# Fitting a nanobody to ribosomal protein uS8

A protein surface that mixes charged and nonpolar groups poses a double problem. A binder must cover the hydrocarbon while giving each polar group either a partner or continued access to water. The site considered here, on small ribosomal subunit protein uS8 from Sulfurovum sp., is such a surface: its strands and loops carry valine and leucine among lysine, arginine and acidic residues.

Target sequence: MMTDIIADSLTRIRNAAQRRLDVTTLLHSNTIEATVAIFVDKGYLESYKVKEDGNKKTIKVVLKYDDNEKSVINEIKKISKPGRRVHQGKDEIRTFKNGYGTLVVSTSQGVLANDEAYKRGIGGEVICSIW

Starting nanobody sequence: AVQLQASGGGFVQPGGSLRLSCAASGFDLDSVRVGWFRQAPGKEREFVSAIIWVTGSTYYADSVKGRFTISRDNSKNTVYLQMNSLRAEDTATYYCAARAALRPFSEGGYGYWGQGTQVTVSS

Here is the predicted structure of the unmutated complex.
């Protein structure tokens, strides 16, 4: 049984990019879907689609590569873990990697990229980072 | 049985347009990448364009970017290749093909091929 479905999804994305897959499939959750949507919006993934597969939902994710067939993702890292939660205020999440990367933050207003959370004046639990 | 049926080829003047169709049957289309390839006499088959069915993401060879558009119609299980601003060098037999979208693209050829449709651009 997977005890951290978010960590599993990030690992699947990382492995798919390393293997140069067209598509990989994730187990669905609202948090994972919101995270993937942020990754697409920030240009780390090409696209995604939520699909019903029998009596469960999945997310089909299309990987993105540059002109040299290299992944546009340098690193994906799970930040907050079940035994070690990471919360940051609005000022702490303002920038990541001098603006070249993105933090995914679970806030009272939903799962947001760090720049949007900062714009709204809120912090939250830092789920993961990507650059 | 899985089948791909390409159609829509024909004779056209330079600068003209054609729309190719690739009807797919027997596939789980959400799991496939559909591509167009072409082969001129005496030349190797070359990639033209592809689409990831489940999301609609598209890819093009440099030689056709801006002139060709690939699309799909979910209701007809059909992929289209709209070819505009045609040139003599676009003359070829065009094939549609499919591959599993969950395979590494660096390892996979397209495993399913339709019969070709001839496109002739006369100068």
């Amino acid at each position: 049984m997977m005890t951290d479905i978010i960590a599993d999804s990030l690992t699947r994305i990382r492995n798919a990019a390393q293997r140069r897959l067209d598509v990989t499939t994730l187990l669905h959750s609202n948090t994972i879907e919101a995270t993937v949507a942020i990754f697409v919006d920030k240009g780390y993934l090409e696209s995604y689609k939520v699909k019903e597969d029998g009596n469960k939902k999945t997310i089909k994710v299309v990987l993105k590569y540059d002109d040299n067939e290299k992944s546009v993702i340098n690193e994906i890292k799970k930040i907050s873990k079940p035994g070690r939660r990471v919360h940051q205020g609005k000022d702490e999440i303002r920038t990541f990697k001098n603006g070249y990367g993105t933090l995914v933050v679970s806030t009272s207003q939903g799962v947001l990229a760090n720049d949007e959370a900062y714009k709204r004046g809120i912090g939250g639990e830092v789920i993961c980072s990507i650059w | 049985a899985v089948q791909l049926q390409a159609s829509g080829g024909g004779f056209v003047q330079p600068g003209g347009s054609l729309r190719l169709s690739c009807a797919a049957s027997g596939f789980d289309l959400d799991s496939v990448r559909v591509g167009w390839f072409r082969q001129a006499p005496g030349k190797e088959r070359e990639f033209v364009s592809a689409i990831i069915w489940v999301t609609g993401s598209t890819y093009y060879a440099d030689s056709v970017k801006g002139r060709f558009t690939i699309s799909r119609d979910n209701s007809k299980n059909t992929v289209y290749l709209q070819m505009n601003s045609l040139r003599a060098e676009d003359t070829a037999t065009y094939y549609c093909a499919a591959r599993a979208a969950l395979r590494p693209f660096s390892e996979g050829g397209y495993g399913y091929w339709g019969q070709g449709t001839q496109v002739t651009v006369s100068s």

All structures and outcomes here are computed rather than measured, with each effect reflecting how a structure prediction model rates the interface.

The starting nanobody uses all three binding loops. CDR1 forms salt bridges with the target's Asp22 and Lys51, CDR2 lies across the strands bearing Ser47 and Val62, and CDR3 follows the target from Arg20 to Val23. Each variant makes one swap in the running best and is ranked against it. Numbering is sequential along each chain and follows no antibody scheme.

## Variant 1: F105W

The binder's Phe105, in CDR3, makes a backbone hydrogen bond with the target's Arg20 and rests against Arg20, Tyr65 and Glu69. Swapping it for tryptophan is predicted to weaken binding. The variant has no reliably modelled position on the target, so one can only infer that the larger indole fits this space less well.

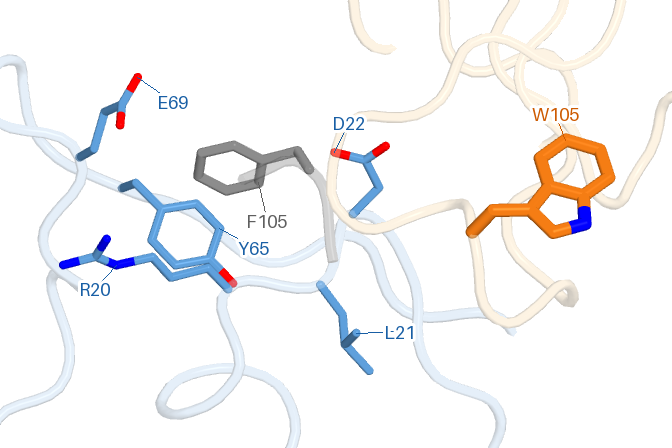
F105W laid onto the earlier design's pose, with the old side chain gray, the new one orange, and target residues Arg20, Leu21, Asp22, Tyr65 and Glu69 blue. In every panel, a dashed line is a polar contact in that particular model; the text counts only contacts that most of the models share.

## Variant 2: V54L

Val54 in CDR2 lies against the target's Lys51 and Lys60, whose long hydrocarbon stems offer nonpolar surface. Leucine here is predicted to weaken binding greatly. Its contacts are uncertain, but it reaches farther than valine and may crowd the lysines.

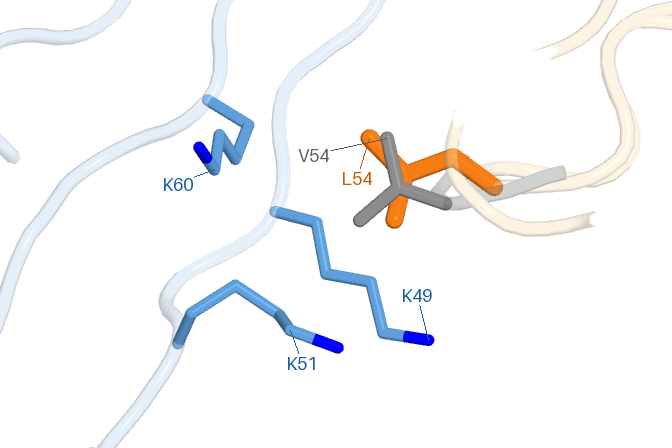
V54L beside the target's Lys49, Lys51 and Lys60.

## Variant 3: R103S

The binder's Arg103, in CDR3, only grazes the target's Leu21. With serine in its place, binding is predicted to weaken. No dependable complex emerges, and so faint an original contact does not explain the loss.

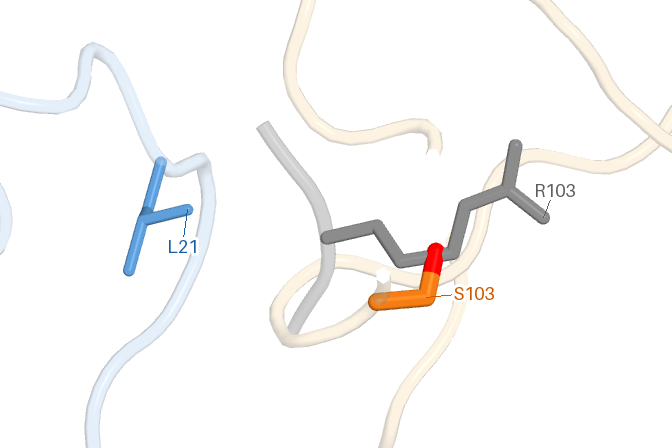
R103S with the target's Leu21.

## Variant 4: F105Y

Tyrosine adds a hydroxyl to the binder's Phe105, the ring that meets the target's Arg20, Tyr65 and Glu69. The swap is predicted to weaken binding. The new ring cannot be placed with confidence; its hydroxyl may lack room, or may give up water without finding a partner.

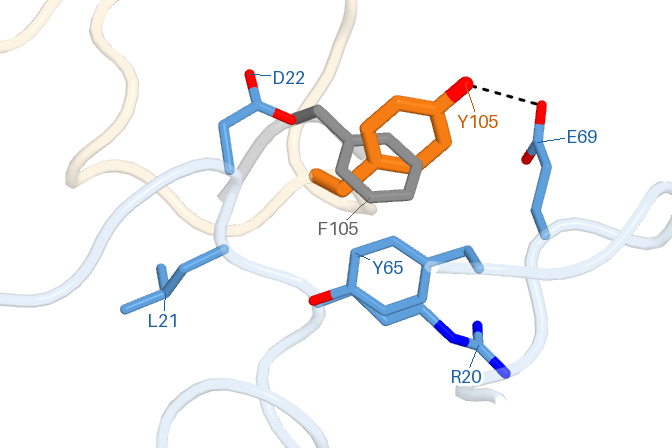
F105Y among the target's Arg20, Leu21, Asp22, Tyr65 and Glu69.

## Variant 5: V54W

Tryptophan replaces the binder's Val54, which touches the target's Lys51 and Lys60. A large weakening of binding is predicted, and the binding geometry is unresolved. Taken with the leucine result, this suggests that the position has little space for added bulk, whether aliphatic or aromatic.

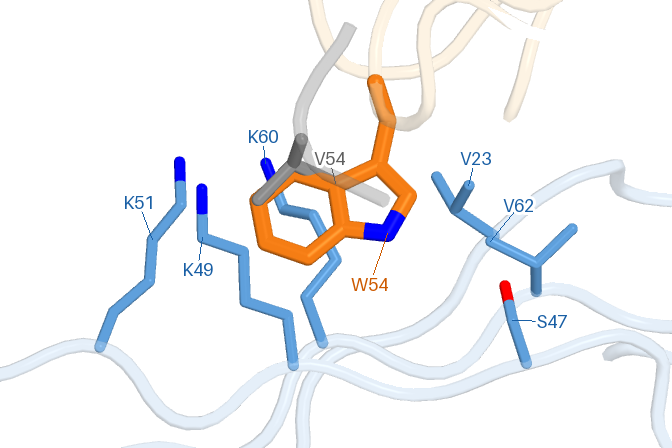
V54W with the target's Val23, Ser47, Lys49, Lys51, Lys60 and Val62.

## Variant 6: P104F

Pro104 in CDR3 sits against the target's Leu21. Phenylalanine at this position is predicted to weaken binding. No new contacts can be trusted, but proline restricts its own backbone, and a larger hydrophobic group may not compensate for losing that restraint.

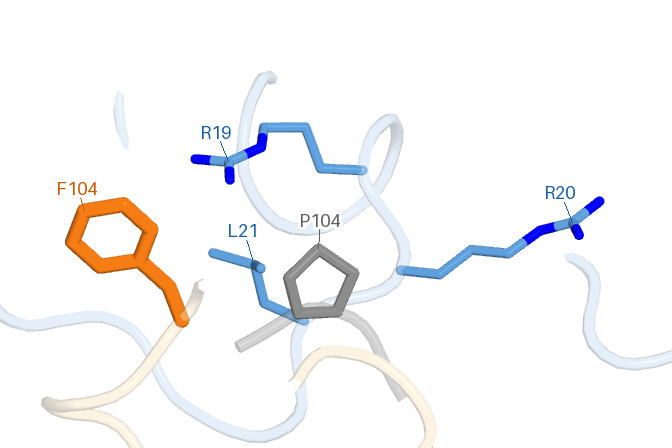
P104F overlaid on the earlier design's pose, near the target's Arg19, Arg20 and Leu21.

## Variant 7: A101R

Ala101 in CDR3 touches the target's Val23, and their backbones share a hydrogen bond. Exchanging it for arginine is predicted to weaken binding, with the nanobody's placement left in doubt. Backbone pairing draws two chains close together, which probably suits a methyl group better than a long, charged side chain.

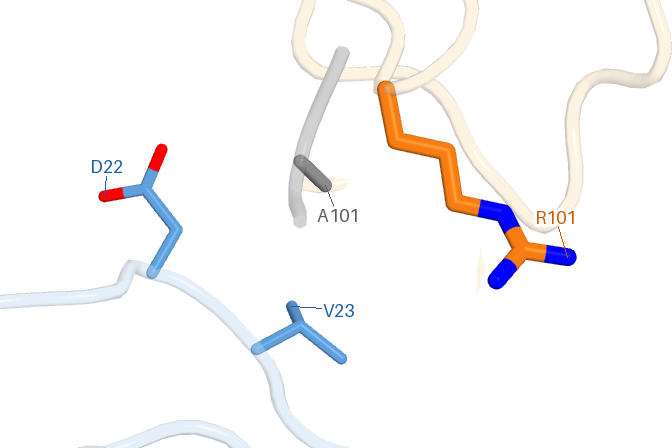
A101R superimposed on the earlier design's pose, with the target's Asp22 and Val23.

## Variant 8: F105M

Methionine puts a flexible chain where the binder's Phe105 contacts the target's Arg20, Tyr65 and Glu69. Binding is predicted to weaken. The modelled complex is too uncertain to interpret, though the result suggests that nonpolar character alone cannot stand in for the flat phenyl ring.

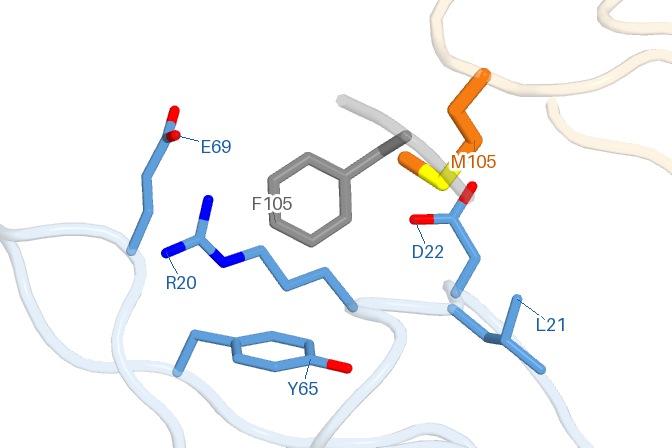
F105M laid onto the earlier design's pose, with the target's Arg20, Leu21, Asp22, Tyr65 and Glu69.

## Variant 9: R33T

Arg33 in CDR1 forms a salt bridge with the target's Asp22, as does the binder's Arg99. Threonine at position 33 is predicted to weaken binding sharply. There is no credible bound arrangement to inspect, but a short, neutral side chain cannot keep the salt bridge, and that loss is the likely cause.

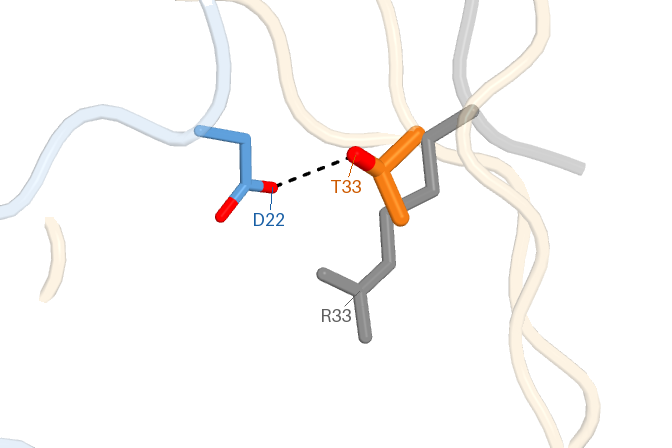
R33T with the target's Asp22.

## Variant 10: R33H

Histidine takes the place of the binder's Arg33, the partner of the target's Asp22. This swap, too, is predicted to weaken binding greatly, and it leaves the interface undefined. Histidine is shorter than arginine and mostly uncharged at neutral pH, so both swaps here point to a need for reach and positive charge.

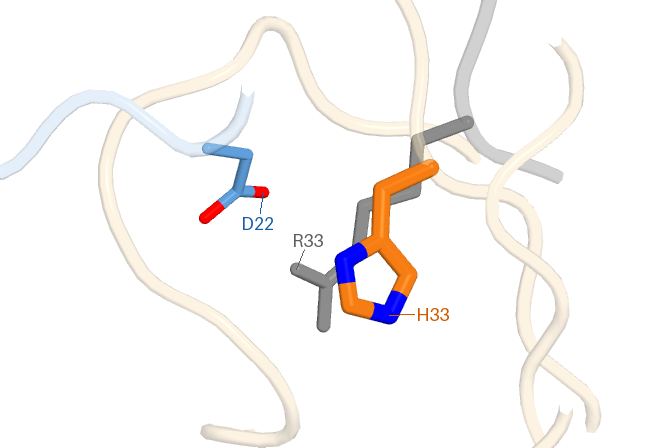
R33H with the target's Asp22.

## Variant 11: P104N

The binder's Pro104, which contacts the target's Leu21, becomes asparagine. The prediction is weaker binding, without a well-determined complex. An amide is a poor match for leucine, but since nonpolar phenylalanine also does worse, the shared cause may be the loss of proline's compact, constraining ring.

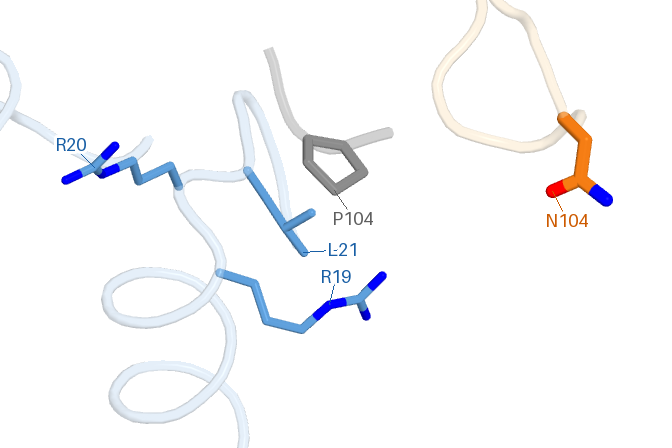
P104N overlaid on the earlier design's pose, beside the target's Arg19, Arg20 and Leu21.

## Variant 12: L102F

Leu102 in CDR3 makes only glancing contact with the target's Leu21 and Val23. Swapping it for phenylalanine is predicted to strengthen binding. The new ring lies against the target's Val23 and Thr24, and the binder's Pro104 gains contact with the target's Arg19.

The broader side chain probably covers strand surface that leucine leaves open, and the change at Pro104 hints that the neighboring loop settles differently. L102F is carried forward in the new running best.

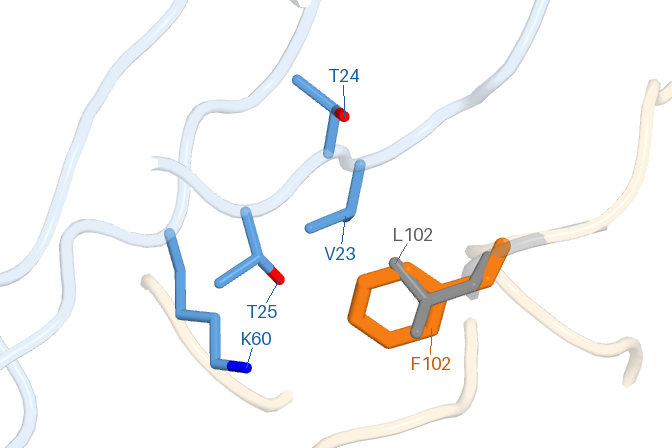
L102F with the target's Val23, Thr24, Thr25 and Lys60.

## Variant 13: S57T

Ser57 in CDR2 is hydrogen-bonded to the target's Ser47. Threonine, which keeps the hydroxyl and adds a methyl group, is predicted to strengthen binding greatly. Thr57 retains the hydrogen bond and also touches the target's Val62, so the likely benefit is that one small side chain serves both a polar and a nonpolar neighbor.

Contacts shift elsewhere too. The binder's Ile52 trades the target's Asp22 for Val23, and its Phe105 reaches the target's Leu21. The binder's Thr55 gains contact with the target's Lys49 but loses its hydrogen bond to Ser47, and the salt bridge from the binder's Asp30 to the target's Lys51 disappears. Some of the gain may therefore come from a wider adjustment of the interface. S57T joins L102F in the running best.

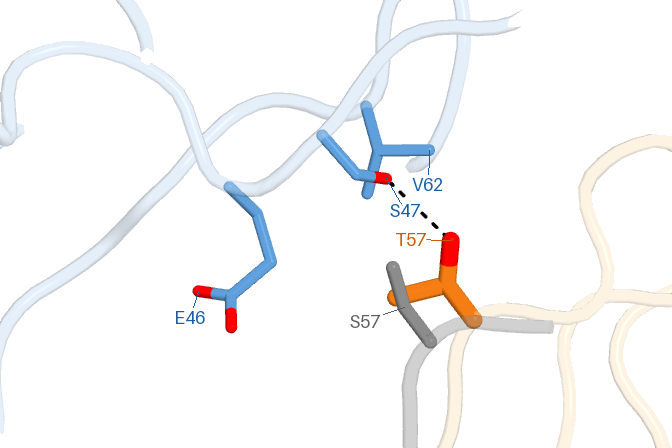
S57T with the target's Glu46, Ser47 and Val62.

## Variant 14: F105Y

In the running best, Phe105 contacts the target's Arg20, Leu21, Asp22, Tyr65 and Glu69. Tyrosine in this setting is predicted to weaken binding greatly. Tyr105 keeps the backbone hydrogen bond to Arg20 and still meets Arg20 and Glu69, but it loses Leu21, Asp22 and Tyr65. The hydroxyl plausibly pushes the ring out of its seat, which would also fit the earlier tyrosine result.

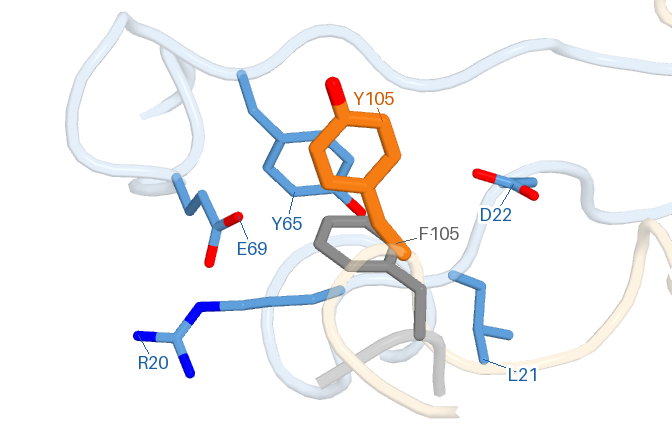
F105Y with the target's Arg20, Leu21, Asp22, Tyr65 and Glu69.

## Variant 15: T57Y

The binder's Thr57 hydrogen-bonds to the target's Ser47 and touches Val62. When it becomes tyrosine, binding is predicted to weaken sharply. Tyr57 lies against the target's Glu46, Ser47 and Val62, but its hydrogen bond goes to Glu46, and the binder's Tyr59 loses its own contact with that glutamate. The long ring appears to carry the hydroxyl past Ser47 and displace a useful neighbor.

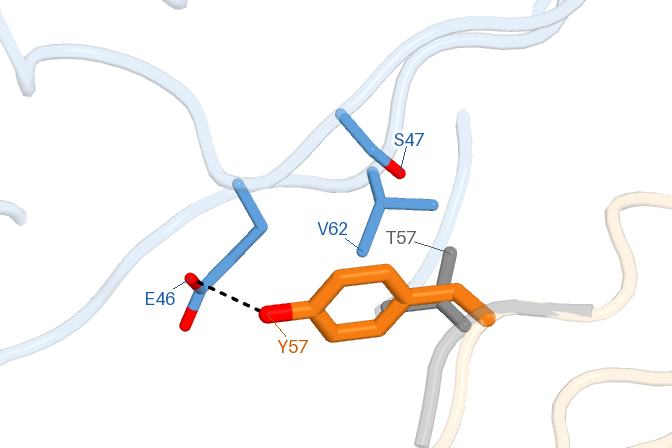
T57Y with the target's Glu46, Ser47 and Val62.

## Variant 16: Y59I

Tyr59 in CDR2 rests against the target's Glu46. Isoleucine here is predicted to weaken binding by a wide margin, and its contacts cannot be assigned reliably. A shorter, wholly nonpolar side chain may be unable to cover the glutamate as tyrosine does.

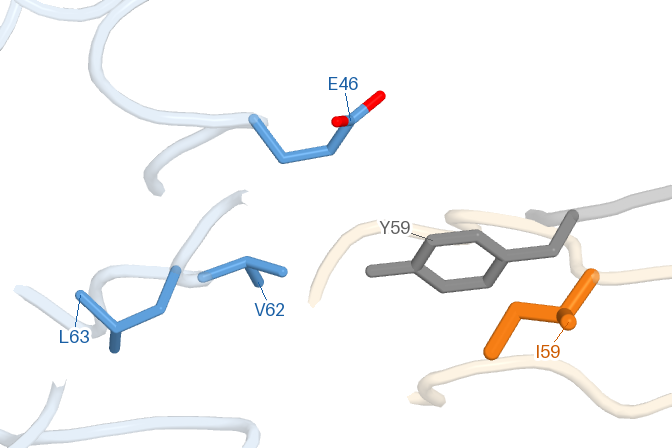
Y59I with the target's Glu46, Val62 and Leu63.

## The resulting design

The best design overall is S57T/L102F. Its interface is modelled with confidence, and it is predicted to bind far more strongly than the starting nanobody.

Final sequence: AVQLQASGGGFVQPGGSLRLSCAASGFDLDSVRVGWFRQAPGKEREFVSAIIWVTGTTYYADSVKGRFTISRDNSKNTVYLQMNSLRAEDTATYYCAARAAFRPFSEGGYGYWGQGTQVTVSS

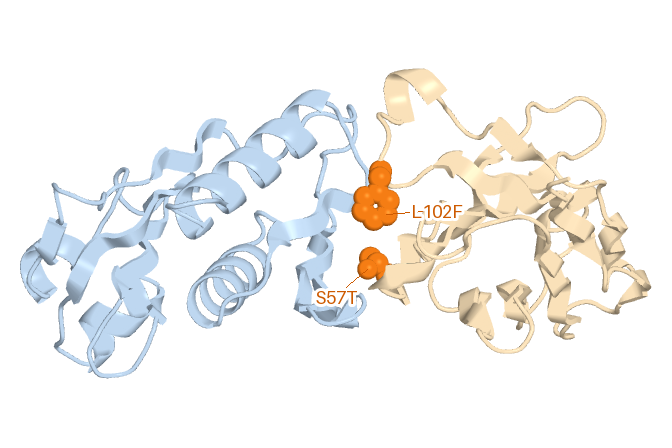
The whole final complex, with the target pale blue, the binder pale orange and the side chains changed by S57T/L102F as orange spheres.

## What this target wants from a binder

The predictions favor long, positive side chains around the target's Asp22, supplied by the binder's Arg33 and Arg99, although only Arg33 is tested by swaps. In CDR3, they favor a small Ala101 where the backbones pair, an aromatic Phe102 over the target's Val23 and Thr24, a rigid Pro104 against Arg19 and Leu21, and the plain phenyl ring of Phe105 beside Arg20 and Tyr65. The binder's Arg103 is preferred to serine for reasons its contacts do not reveal.

In CDR2, the predictions favor compact, branched residues against the target's strands: Val54 on Lys51 and Lys60, and Thr57 spanning Ser47 and Val62. The binder's Tyr59 is best left in place over the target's Glu46.

The changes to avoid, on this computed evidence, are shortening or neutralizing Arg33, enlarging Val54 or Ala101, putting a large ring at position 57, and replacing Tyr59, Pro104 or Phe105. Added bulk is favored only where it appears to fill out a loose contact or reach nearby nonpolar surface while preserving the residue's own hydrogen bond.